The target is a lipocalin-like domain-containing protein from Mycobacteriaceae: MPEAYALVMIHTAVIGVCEYRISTEEDVIEARWITADQVEEGCKICRGRATGDTSNGFPGDYHVKYFGAEDELVGDLDLHIEQLGDACRLTWRNRPDADSAPGEIAFEGIGFQTDGQSMVLTYWMTE

The starting nanobody, numbered sequentially along its chain: EVQLVESGGGLVQPGGSLRLSCTASGMIRGLINMGWYRQAPGNQRELAATIYILGYTEYADSVKGRFTISRDKNTVYLQMNSLKPEDTAVYYCHLLTSRGGGATVDYWGQGTQVTVSS

Here is the predicted structure of the unmutated complex.
Amino acid sequence: MPEAYALVMIHTAVIGVCEYRISTEEDVIEARWITADQVEEGCKICRGRATGDTSNGFPGDYHVKYFGAEDELVGDLDLHIEQLGDACRLTWRNRPDADSAPGEIAFEGIGFQTDGQSMVLTYWMTE
Amino acid sequence: EVQLVESGGGLVQPGGSLRLSCTASGMIRGLINMGWYRQAPGNQRELAATIYILGYTEYADSVKGRFTISRDKNTVYLQMNSLKPEDTAVYYCHLLTSRGGGATVDYWGQGTQVTVSS
């Protein structure tokens, strides 16, 4: 196995930030997001919606859809959130029925909770 | 500003494969999706395949299962398998960006000919 460790450099076409908030609607997480390349004068924060069991907070598995600035569907993914101490690790996979690369990891991310009902996170497209 | 460099077209027999690539150079802001449209003689230009910024893909029904779109950084690839004479067309790389305020900007490549003929 691995030699003690490897320095990881993340090379990605897509990197961004996102806020998750557990909704008052049962078993829903609302998302607000933007990619680095969308940030310019007049830009809009985009939204998304994850569904899954939120009874124990953020950790769990969700079906998440992300919408662009004109509410067009731009992402449709399986999301896994795990709590690792004070931080969360997030993994997004293509859906099993996706036309391209089904079941493969599309994005990874890290974040932390801000007030028990919200999380801030960064994410990046995997190779 | 943004320039699209396409490659991979050509002549192929039915049942064959081709892989198109398109690299966007220059500064891309507000990417929404990137992909290909195609136009056969006498027809209007139609979407063949596109991939959105967070990975969602769309395909024309006529190519589902045979074509696969993928992205690596600023390059998008279209793997075309099991080609049919009906796939004969000029394939145009297309990139859609947002300018904010609901406005969008399209960028088009010069097109690459794909000919499927025995």

All structures and binding outcomes here are computed predictions, with no measured affinities behind them.

## Round 1: L31H+G102R

Problem: The binder's Leu31, in CDR1, grazes target Asp37, and its Gly102, in CDR3, grazes target Glu70. What does L31H+G102R do?

Solution: Predicted binding is about the same, so the starting design remains the running best. His31 hydrogen-bonds to target Gln38 and rests against Trp33, while Arg102 bonds to the target's Glu41 backbone. Added contacts need not improve a design.

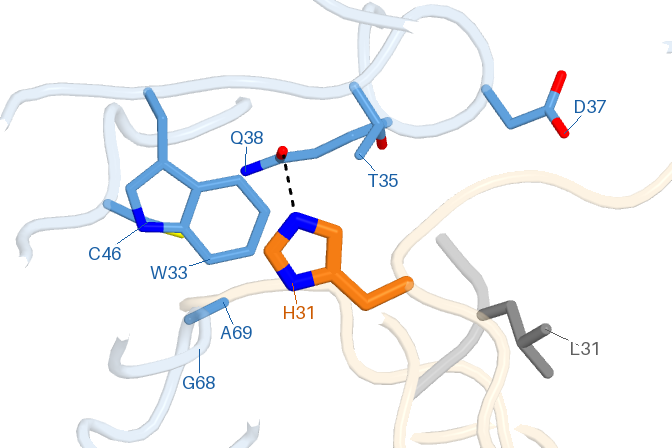
L31H, old side chain gray and new orange, with target residues including Trp33, Asp37 and Gln38 in blue. Here and below, any dashes link polar atoms that lie close in one sampled model; the text counts only contacts that most of the models share.

## Round 2: L31F

Problem: Does L31F, placing an aromatic ring where leucine skims target Asp37, change anything?

Solution: Predicted binding hardly moves, and the edit is dropped. Phe31 meets target Asp37 through packing and a backbone hydrogen bond, but binder Leu54 loses its packing against target Val74, perhaps cancelling any gain.

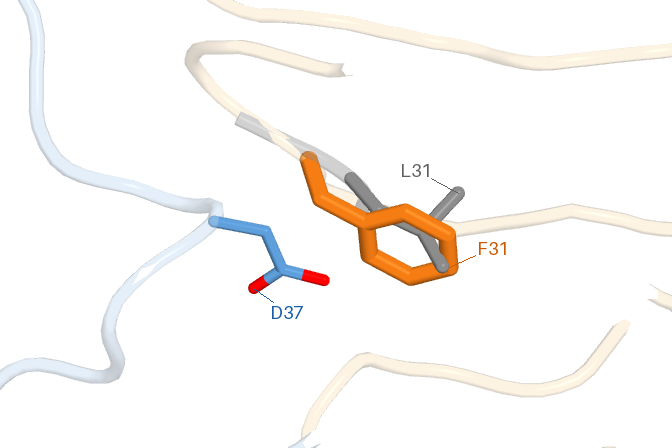
L31F beside target Asp37.

## Round 3: Y56F

Problem: In CDR2, Tyr56 lies against target Leu73, Val74 and Asp76. What happens when Y56F removes its hydroxyl?

Solution: Predicted binding is weaker, so tyrosine stays. Phe56 keeps the backbone hydrogen bond with target Val74 but touches Gly75 instead of Asp76, suggesting that the hydroxyl suits this acidic neighbor.

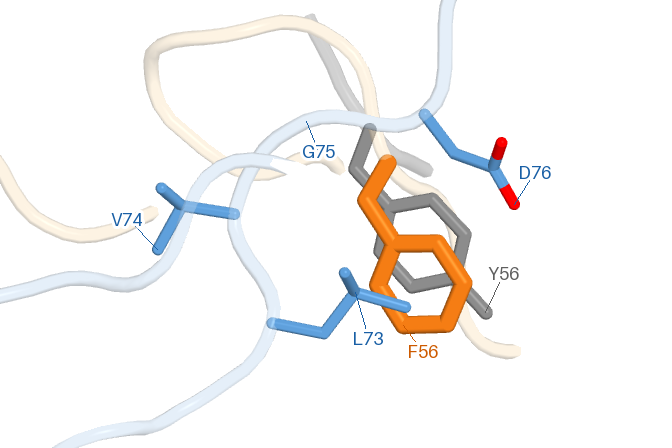
Y56F along target Leu73 to Asp76.

## Round 4: L54F+Y56A

Problem: CDR2's Leu54 sits among target Trp33, Tyr66, Val74 and Phe107, while binder Tyr56 covers target Leu73, Val74 and Asp76. How does L54F+Y56A fare?

Solution: Predicted binding stays level, and neither edit is kept. Phe54 additionally reaches target Val14, Thr35 and Tyr123, whereas Ala56 loses target Asp76. A gain and a loss may be offsetting each other.

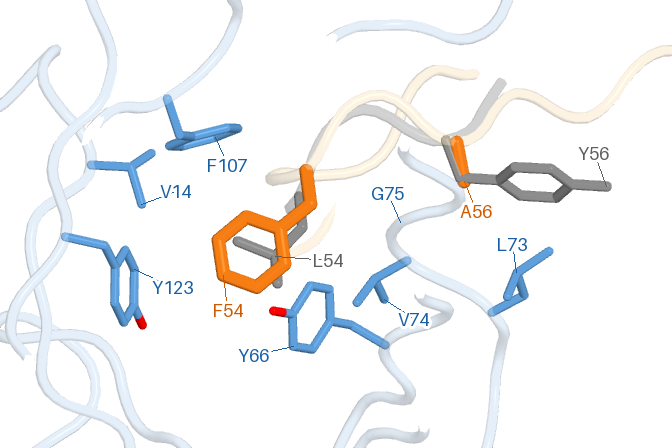
L54F+Y56A with target Val14, Tyr66, Val74, Phe107 and Tyr123.

## Round 5: T57K+S98Q

Problem: CDR2's Thr57 brushes target Asp99 and Ser100, and CDR3's Ser98 brushes target Glu40. What comes of T57K+S98Q?

Solution: This is a better predicted binder and becomes the running best. Gln98 hydrogen-bonds to target Glu70, binder Arg99 gains a salt bridge with target Glu40, and Lys57 finds no lasting partner. The CDR3 contacts may explain the gain, but neither edit is tested alone.

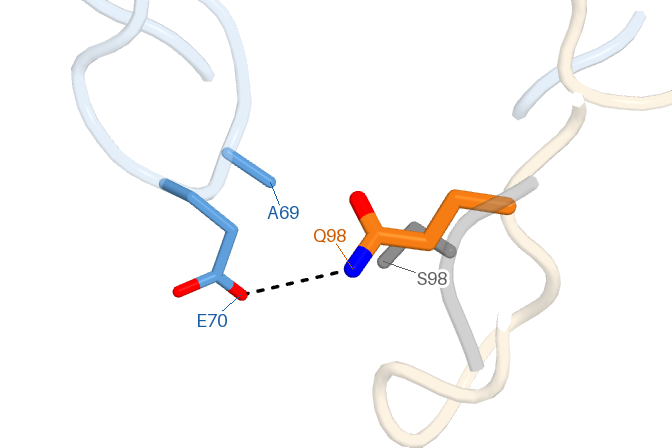
S98Q near target Ala69 and Glu70.

## Round 6: G30I+Q98D

Problem: CDR1's Gly30 hydrogen-bonds through its backbone to target Asp37, and binder Gln98 bonds to target Glu70. What follows from G30I+Q98D?

Solution: Predicted binding is far weaker, and both edits are discarded. The binder cannot be placed reliably. Isoleucine may crowd the loop, or aspartate may repel the target's glutamates.

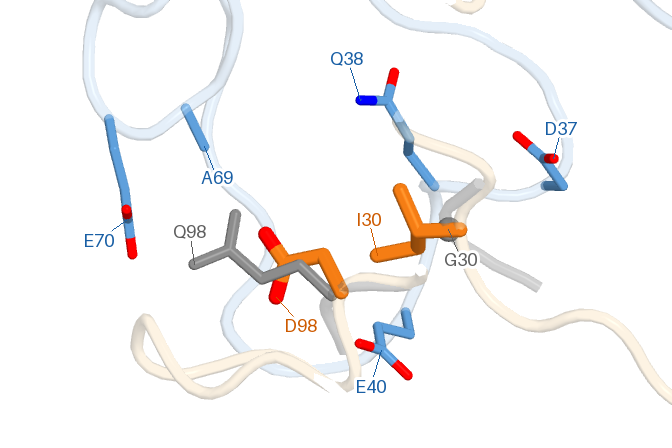
G30I+Q98D with target Asp37, Glu40 and Glu70.

## Round 7: G55N

Problem: CDR2's Gly55 makes a backbone hydrogen bond with target Val74. What does adding a side chain through G55N do?

Solution: Predicted binding is stronger, and G55N joins the running best. Asn55 hydrogen-bonds to target Asn94 and nestles against Ala106 and Phe107, probably anchoring the loop where glycine cannot reach.

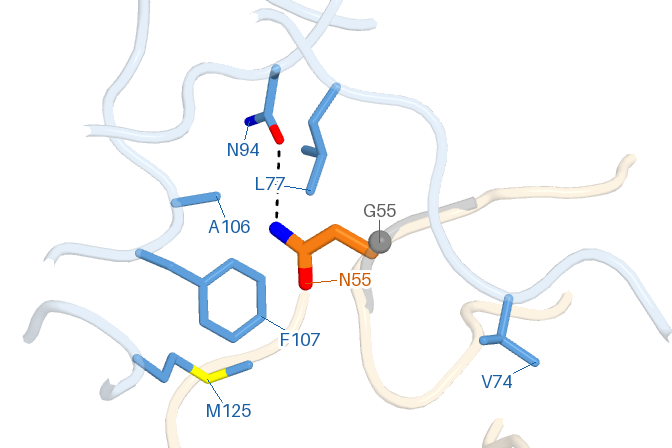
G55N among target Val74, Asn94, Ala106 and Phe107.

## Round 8: N55P+R99K

Problem: Binder Asn55 bonds to target Asn94, and binder Arg99 pairs with target Glu40. Where does N55P+R99K lead?

Solution: The result is a far poorer predicted binder, with no trustworthy bound arrangement, and is set aside. Proline cannot donate a hydrogen bond and may distort CDR2. Lysine keeps the positive charge, though its shorter reach could also contribute.

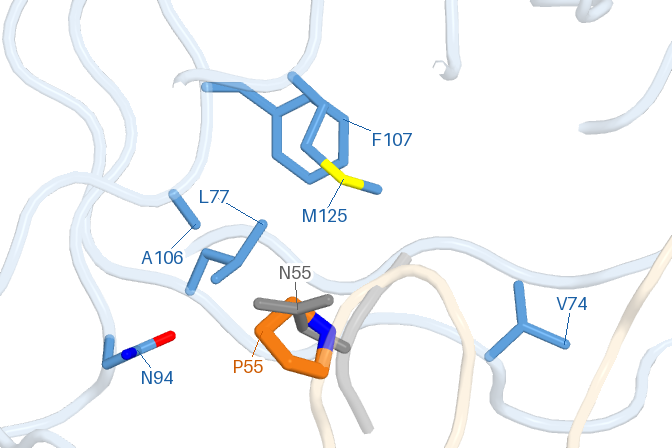
N55P with target Val74, Asn94 and Phe107.

## Round 9: L54G+N55F

Problem: Binder Leu54 contacts target Trp33, Tyr66, Val74 and Phe107, and binder Asn55 bonds to target Asn94. What if L54G+N55F shifts the bulk along by one position?

Solution: Predicted binding weakens, and the running best stands. Gly54 makes only backbone bonds, while Phe55 leans on target Asn94, Ala106 and Phe107 without the hydrogen bond. Either the emptied pocket or the lost polar link could be responsible.

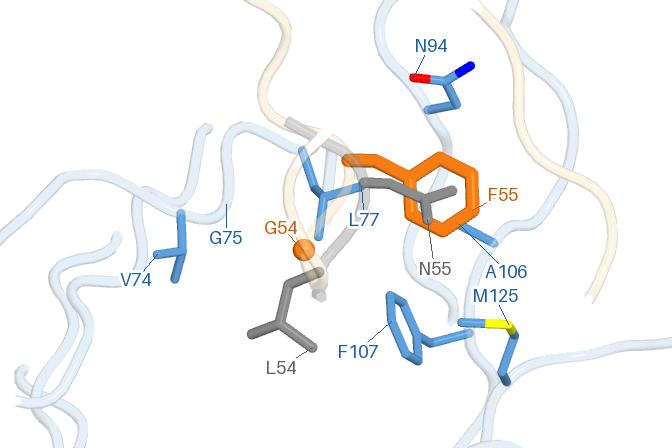
L54G+N55F near target Val74, Asn94, Ala106 and Phe107.

## Round 10: Y56D

Problem: Binder Tyr56 now spans target Leu73 through Asp76. How does Y56D compare?

Solution: It is a poorer predicted binder and is not kept. Asp56 preserves the backbone bond with target Val74 but puts negative charge near Asp76. Repulsion and loss of the ring are both plausible costs.

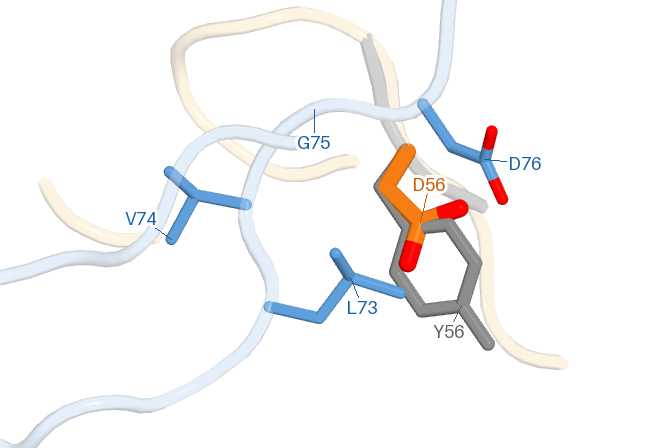
Y56D beside target Leu73, Val74, Gly75 and Asp76.

## Round 11: K57R

Problem: Binder Lys57 has no consistent contact with the target. Does K57R matter?

Solution: Predicted binding is essentially unchanged, so lysine remains. Arg57 only grazes target Asn94, which suggests a peripheral position where either positive side chain serves.

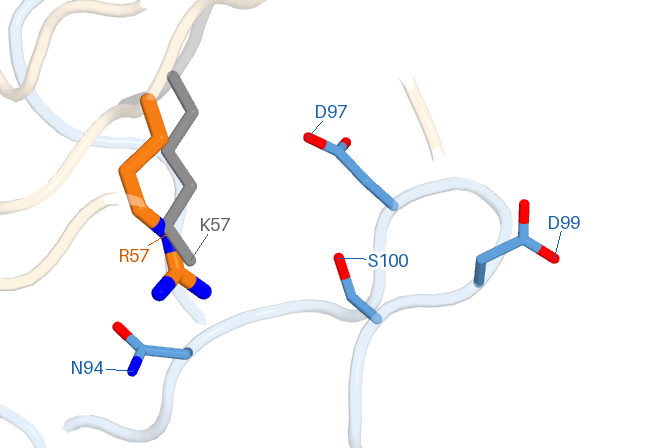
K57R with target Asn94, Asp97, Asp99 and Ser100.

## Round 12: T104F

Problem: CDR3's Thr104 lacks a regular partner on the target. What does the bulkier T104F bring?

Solution: The design is a comparable predicted binder, and threonine stays. Phe104 just brushes target Glu70, whose charged side chain probably offers a ring little.

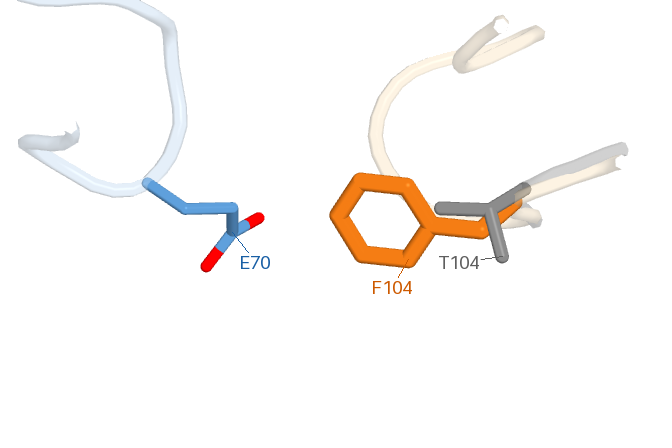
T104F near target Glu70.

## Round 13: I32K

Problem: CDR1's Ile32 lightly touches target Glu72. What is the effect of I32K?

Solution: Little changes in predicted binding, and the edit is left behind. Lys32 does form a salt bridge with target Glu72, but the cost of stripping water from both charges may cancel the attraction.

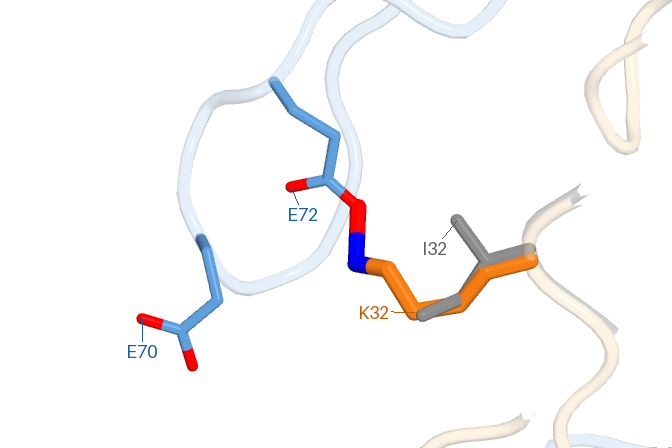
I32K with target Glu70 and Glu72.

## Round 14: N55S

Problem: Binder Asn55 bonds to target Asn94 and touches Ala106 and Phe107. What happens when N55S shortens it?

Solution: Predicted binding holds steady, and asparagine is retained. Ser55 gives up the packing but keeps the bond to target Asn94, implying that this bond matters more.

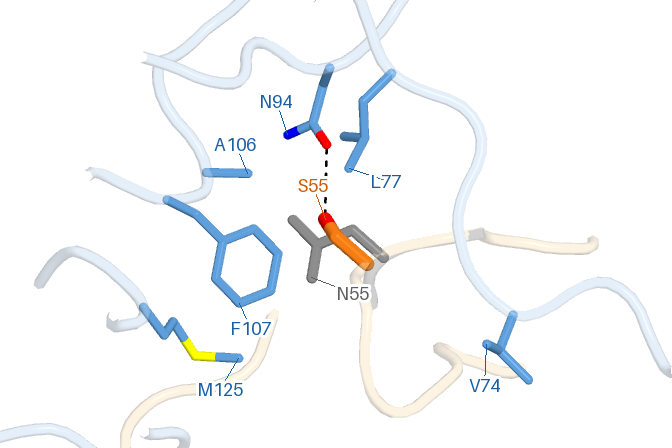
N55S near target Asn94, Ala106 and Phe107.

## Round 15: L54F

Problem: Binder Leu54 still lies among target Trp33, Tyr66, Val74 and Phe107. What does L54F do alone?

Solution: Predicted binding is stronger, making this the running best. Phe54 keeps those contacts and adds target Val14, Thr35 and Tyr123, likely filling the aromatic pocket more completely. Y56A may have masked this benefit in round 4, although the surrounding sequence also differs.

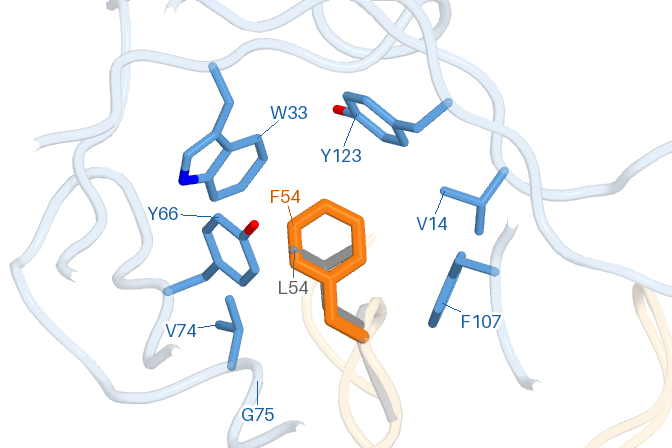
L54F among target Val14, Trp33, Tyr66, Phe107 and Tyr123.

## What the target wants

The overall best carries L54F+G55N+T57K+S98Q and is a far better predicted binder than the start, with a confidently modelled interface: EVQLVESGGGLVQPGGSLRLSCTASGMIRGLINMGWYRQAPGNQRELAATIYIFNYKEYADSVKGRFTISRDKNTVYLQMNSLKPEDTAVYYCHLLTQRGGGATVDYWGQGTQVTVSS

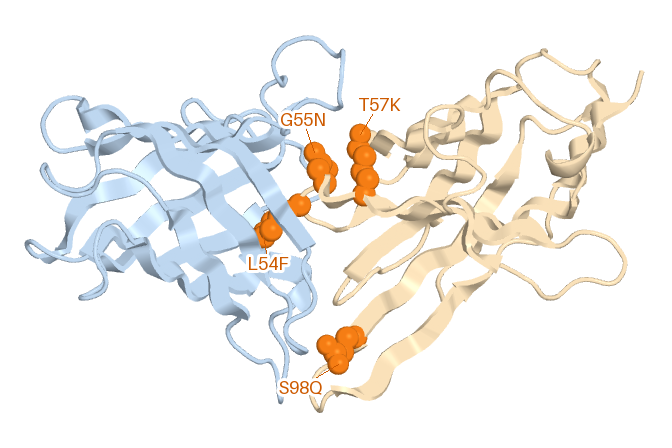
The final complex, target pale blue and binder pale orange, with side chains that differ from the start as orange spheres.

The predictions favor an interface centered on CDR2, whose backbone pairs with target Val74. They prefer phenylalanine at binder position 54 to fill the aromatic pocket, a small hydrogen-bonding side chain at 55 facing target Asn94, and tyrosine at 56 along the target strand. Around this core, binder Gly30 bonds to target Asp37, while CDR3's polar Gln98 and positive Arg99 meet target Glu70 and Glu40.

The substitutions tried at binder positions 31, 32, 102 and 104 bring no evident benefit. The predictions disfavor phenylalanine or aspartate at 56. On the less certain evidence of paired edits, they also argue against emptying position 54, proline at 55, bulk at 30 and negative charge at 98.